Scientist: What is the target?

Colleague: It is a DUF1792 domain-containing protein from Helicobacter sp. MIT 03-1614, possibly just one domain of it. The site comprises a strand, the neighbouring loops and part of a helix. All the structures and binding effects we discuss are computed, not measured.

Scientist: The target sequence is MKKYLVPHKEYGATEMSQIYATLEKYDFERHYALLKQLFVDKKIVVICGDKVLANVQYSIFEGVKEIFYIYGATKHAYQGVPRLKEQILKFSKDYVLIFALGPAGKALGYEMFKLGYRVLDIGHSIKDYDAYKRNVKMDLQGIAEFFAPDE

The starting design, a 79-residue minibinder, is GPLRIEAEHRRMPNATQVTLRVRDEDGREYEYPVLVLASVGRVRIAPQNDDRRLELEVRASPDGRRVEVRLLERERRRR

How do they meet?

Colleague: Binder strand 4 pairs its backbone with target I67, Y69 and Y71, while strand 3 lies against the target loop around L53 to E62.

Scientist: What does A46I do in the binder's strand 4?

Colleague: It is predicted to strengthen binding, and becomes the best design so far. Both residues make backbone hydrogen bonds to target Y69 and Y71, but where alanine touches F68, isoleucine reaches I70, Q87 and F91. The larger branched side chain probably fills a mostly nonpolar space between the target's strand and helix.

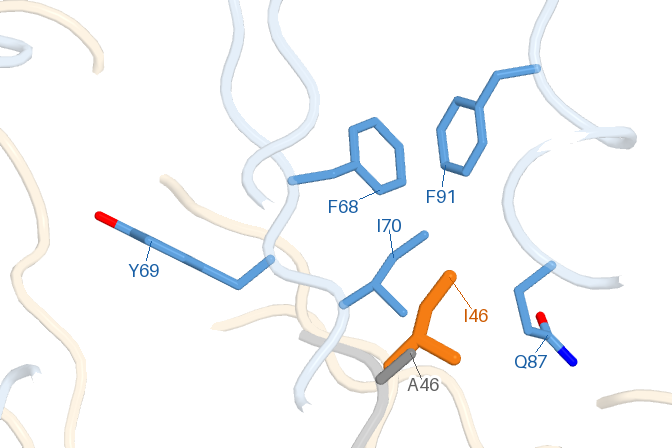
A46I near target F68, I70, Q87 and F91, with the old side chain gray, the new one orange and target residues blue. Dashes in these pictures mark polar contacts in a single prediction; the discussion ignores those that don't recur across predictions.

Scientist: And L37P, in strand 3?

Colleague: This mutant ranks far better and is carried forward. Leucine contacts target F61 and E62; proline sits against S59, F61 and I67. Binder N14 also gains contact with target Y58 and a hydrogen bond to the S59 backbone. The compact, rigid ring may help neighbouring binder segments settle against this target loop.

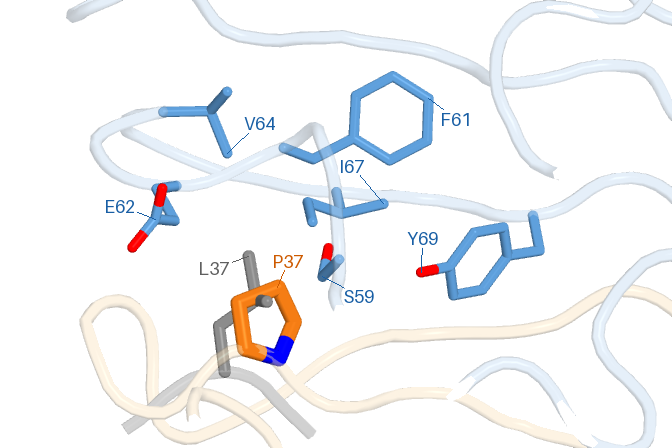
L37P with target S59, F61, E62 and I67.

Scientist: What about Q48Y, in the loop after strand 4?

Colleague: It ranks about the same, so it is not kept. Glutamine touches target R83 and L84, whereas tyrosine meets Y71, G72, G80 and R83 and hydrogen-bonds to the G80 backbone. The extra contacts bring no evident gain.

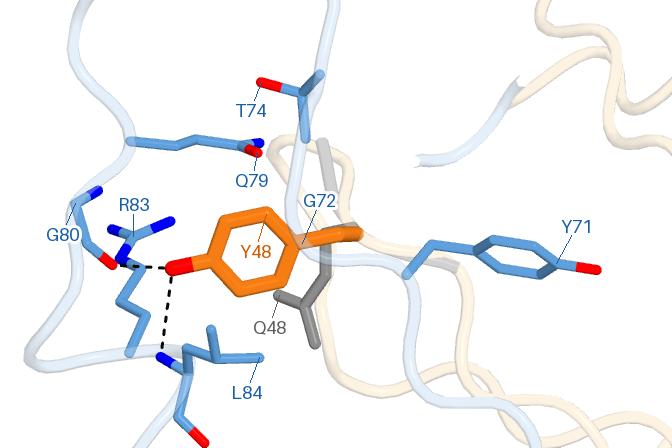
Q48Y with target Y71, G72, G80, R83 and L84.

Scientist: Suppose Q17M and L35A come together, in strands 2 and 3.

Colleague: The pair underperforms in silico and is dropped. Methionine touches target L53 but gives up glutamine's hydrogen bond to the V56 backbone. Alanine keeps the backbone bond to target Y69 but loses leucine's packing against V56 and S59. Either loss could be responsible.

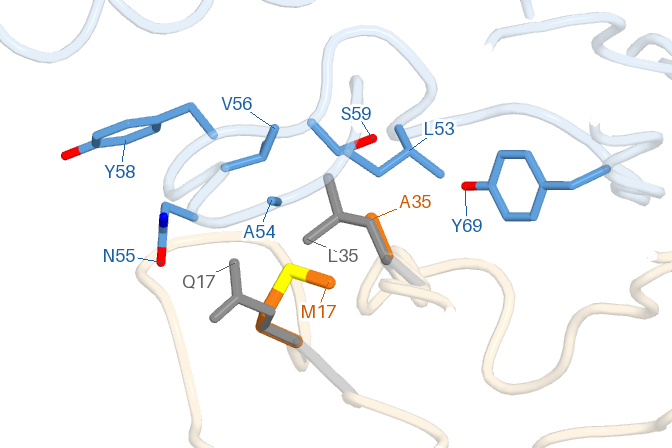
L35A and Q17M with target L53, V56, S59 and Y69.

Scientist: How does the loop replacement N14L fare?

Colleague: It is predicted to weaken binding, so asparagine stays. Its amide can make the hydrogen bonds seen here, to target E62 and the S59 backbone, and the residue also rests against Y58. Leucine only grazes E62. Despite its similar size, it has no polar side-chain group to offer these partners.

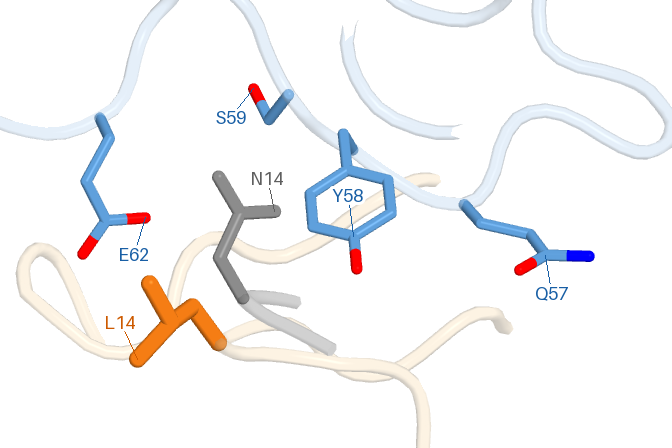
N14L with target Y58, S59 and E62.

Scientist: What happens with R44K, in strand 4?

Colleague: The ranking hardly moves, and arginine stays. Lysine retains the backbone bonds to target I67 and Y69 and the contact with F68. Strand pairing uses the main chain, which may explain why either long, positive side chain serves.

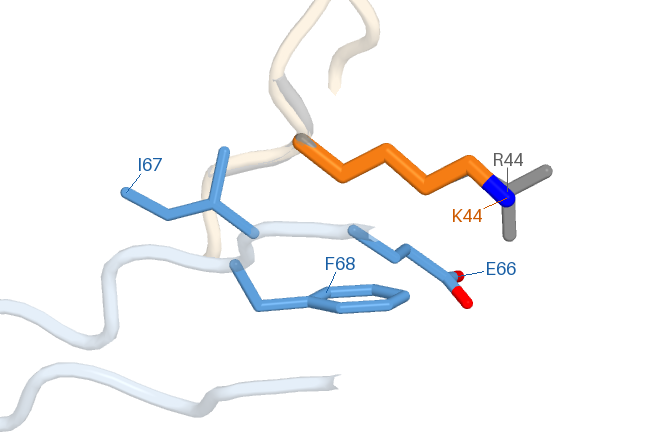
R44K with target E66, I67 and F68.

Scientist: And V34T with I45V, in strands 3 and 4?

Colleague: This mutant outperforms the best design so far in silico and takes its place. Threonine touches target Y69 as valine did, while the shorter residue 45 keeps Y71 but leaves Y69. Elsewhere, binder L35 reaches target L53, V40 reaches target I67, and binder D50 forms a salt bridge with target R83. A subtle repacking may be the reason, though neither replacement can be credited separately.

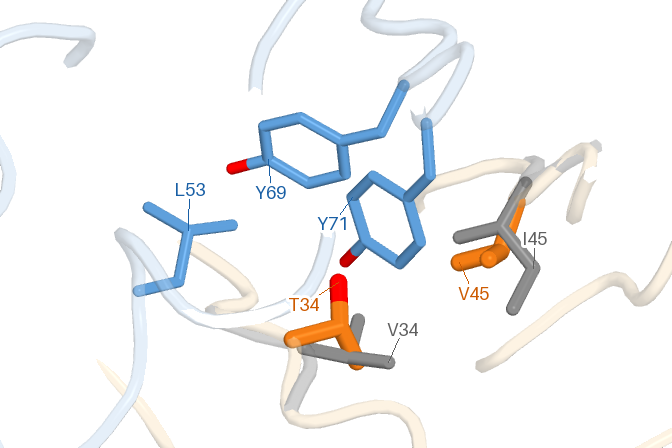
V34T and I45V with target L53, Y69 and Y71.

Scientist: What comes of L35Q with the loop replacement R77E?

Colleague: Together they rank far worse and are discarded. Glutamine hydrogen-bonds to the backbone of target L53 but loses leucine's packing against V56 and S59. Residue 77, previously without a stable contact, gains a salt bridge to target R83. I suspect the lost nonpolar packing, though this pair cannot establish that.

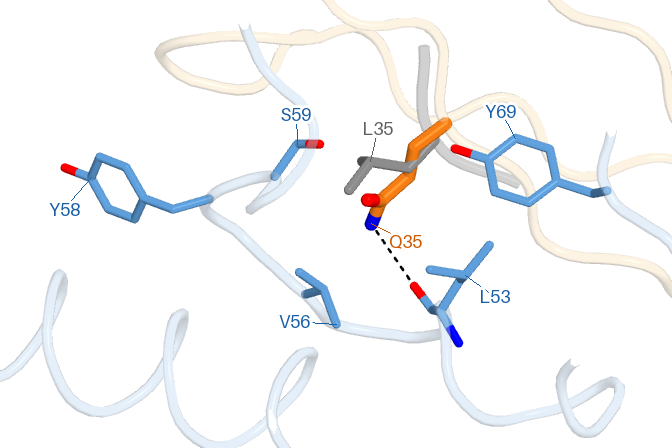
L35Q with target L53, V56, S59 and Y69.

Scientist: How about P47F and Q48Y, side by side?

Colleague: Predicted binding is essentially unchanged, and neither is kept. Phenylalanine lies against target Y71, which proline only brushes. Tyrosine extends glutamine's L84 contact to target I70, R83 and Q87, and bonds to the Y71 backbone. However, binder I46 loses its own backbone bond to Y71, so gains and losses may cancel.

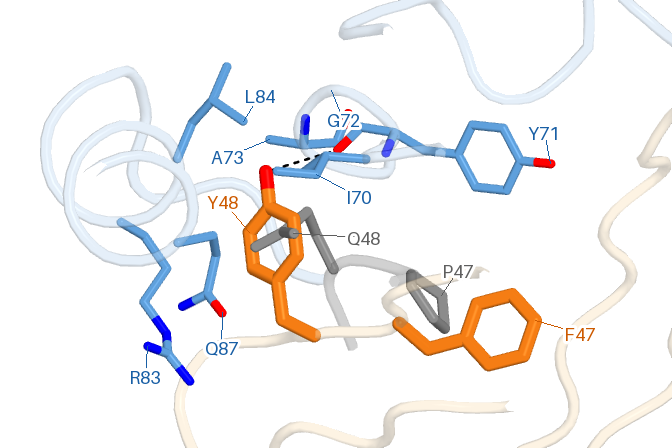
P47F and Q48Y with target I70, Y71, R83, L84 and Q87.

Scientist: What about P37M with the loop replacement R52D?

Colleague: That mutant underperforms badly in silico and is set aside. Methionine touches the same target residues as proline, and neither version of residue 52 makes a lasting contact. Yet binder N14 loses target Y58 and its bond to the S59 backbone. This fits the idea that proline positions its neighbours, although R52D may contribute.

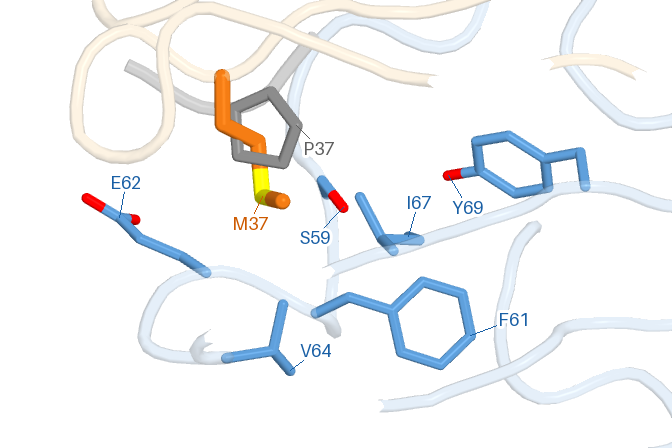
P37M with target S59, F61, E62 and I67.

Scientist: And N14L combined with E75W, in strand 6?

Colleague: They are predicted to weaken binding greatly, so neither stays. Leucine again forfeits the hydrogen bonds to target S59 and E62. Tryptophan loses glutamate's salt bridge to target K90 and finds no stable contact. N14L is already unfavorable alone in the earlier design, so the share due to E75W is uncertain.

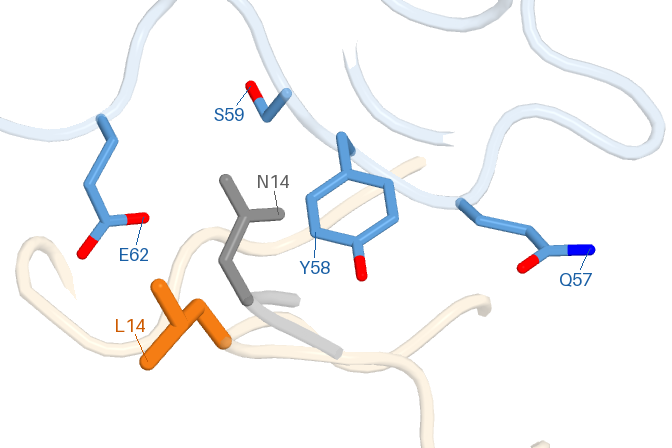
N14L with target Y58, S59 and E62.

Scientist: What does L35Q do alone?

Colleague: It ranks far worse, and leucine remains. Glutamine still touches target L53 and V56 and even hydrogen-bonds to both backbones, but it loses S59, while binder Q17's bond shifts from target V56 to L53. This replacement alone suffices for a large drop. Burying an amide probably costs more here than its new bonds repay.

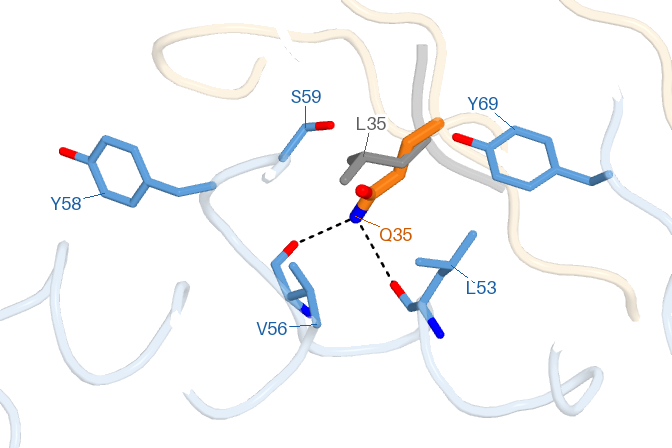
L35Q with target L53, V56, S59 and Y69.

Scientist: What if P37L and I46A restore those starting residues?

Colleague: A large weakening of binding is predicted, so both reversions are rejected. Leucine loses target S59 and I67, and binder N14 again loses Y58 and its S59 backbone bond. Alanine preserves the strand pairing and touches target I70, but cannot reach F91. This agrees with the earlier single replacements at both positions.

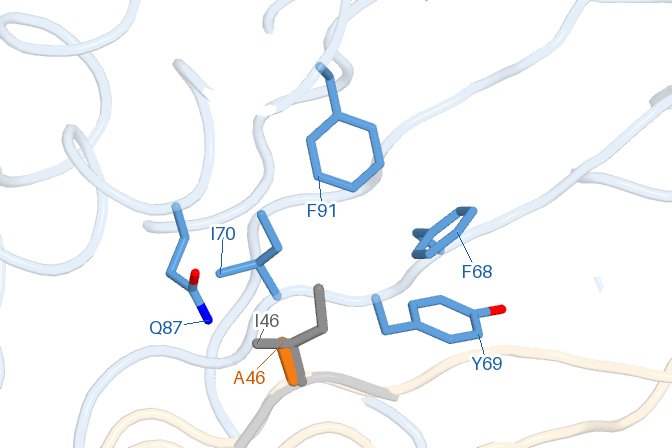
I46A with target Y69, I70 and F91.

Scientist: And Q48Y alone, on the present design?

Colleague: It ranks level with the best design so far and is not adopted. Tyrosine trades target L84 for G72, G80 and R83. This loop position seems to accommodate a ring without profiting from it.

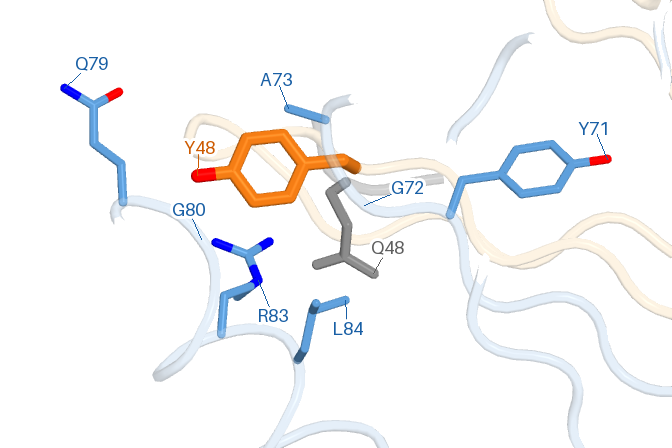
Q48Y with target G72, G80, R83 and L84.

Scientist: What about R77E by itself?

Colleague: Predicted binding barely changes, so arginine stays. Neither residue holds a steady target contact, and the salt bridge to target R83 seen alongside L35Q does not appear. The charge here seems to matter little.

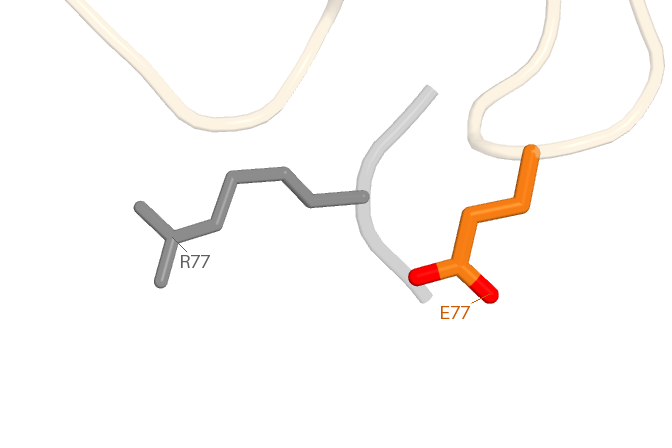
R77E, with the old binder laid onto the new pose and no target residue near enough to draw.

Scientist: How does R53F fare, in the binder's strand 5?

Colleague: It performs about equally in silico and is not kept. Arginine forms a salt bridge with target E86 but sits near the positive R83 and K90. Phenylalanine only skims R83, Q87 and K90. Removing attraction and repulsion together may leave little net effect.

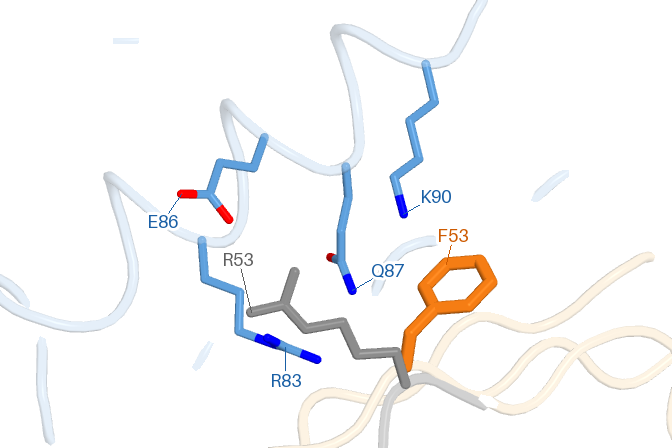
R53F with target R83, E86, Q87 and K90.

Scientist: And M12L, in strand 1, together with P47D?

Colleague: This mutant ranks much worse and is dropped. Leucine keeps methionine's contact with target Q57, and aspartate loses only proline's faint touch on Y71, which hardly explains the result. Farther away, binder P37 loses target S59 and I67, and Q17 loses its bond to target V56. The fit may shift, but which replacement causes it is unresolved.

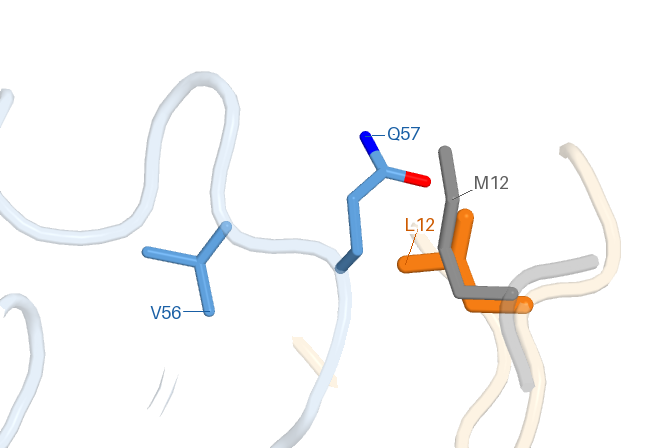
M12L with target V56 and Q57.

Scientist: What about E55T and E75P, in strands 5 and 6?

Colleague: The ranking is much the same, and neither is retained. Threonine loses a marginal contact with target F68, and proline loses the salt bridge to K90. That bridge looks dispensable, although a new one between binder R42 and target E66 may compensate.

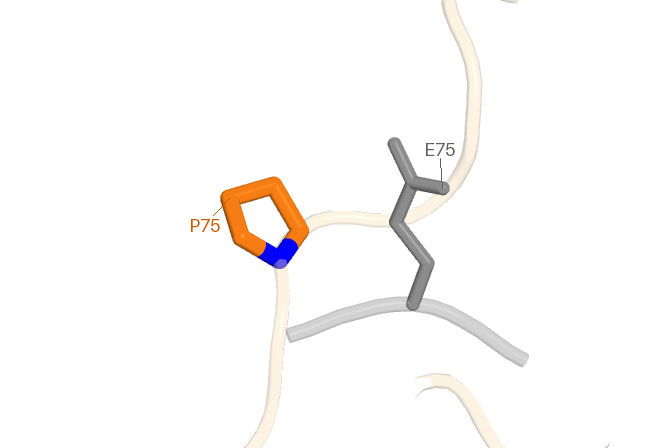
E75P, with the old binder laid onto the new pose and no target residue near enough to draw.

Scientist: Which design is best overall?

Colleague: The one carrying V34T, L37P, I45V and A46I. It ranks far better than the start and has a confidently predicted interface. Its sequence is GPLRIEAEHRRMPNATQVTLRVRDEDGREYEYPTLVPASVGRVRVIPQNDDRRLELEVRASPDGRRVEVRLLERERRRR

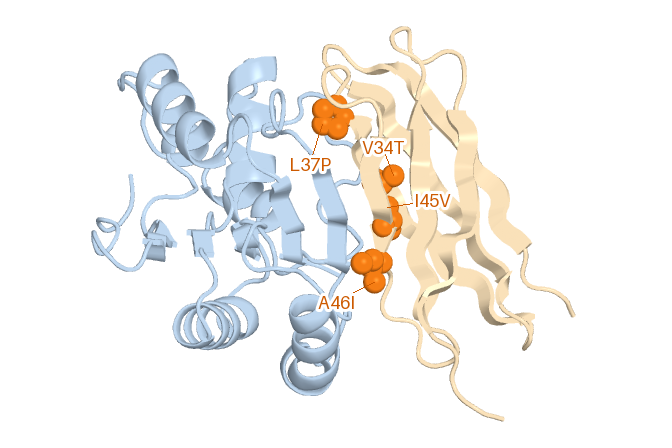
The final complex, with the target pale blue, the binder pale orange and side chains that differ from the start as orange spheres.

Scientist: So what does this target want from a binder?

Colleague: The predictions favor a strand, binder residues 44 to 46, paired with the backbone of target I67, Y69 and Y71, with isoleucine at 46 reaching I70 and F91. Against the target's loop, they favor nonpolar leucine at binder position 35, rigid proline at 37, and asparagine at 14 bonding to target S59 and E62. T34 and V45 are favored as a pair beside the target's tyrosines.

They disfavor glutamine at 35, leucine at 14 or 37, and alanine at 46, with more tentative warnings about methionine at 37 and the M12L and P47D combination. Binder positions 44, 48, 53 and 77 tolerate the replacements tried, and extra aromatic contacts around 47 and 48 bring no predicted benefit.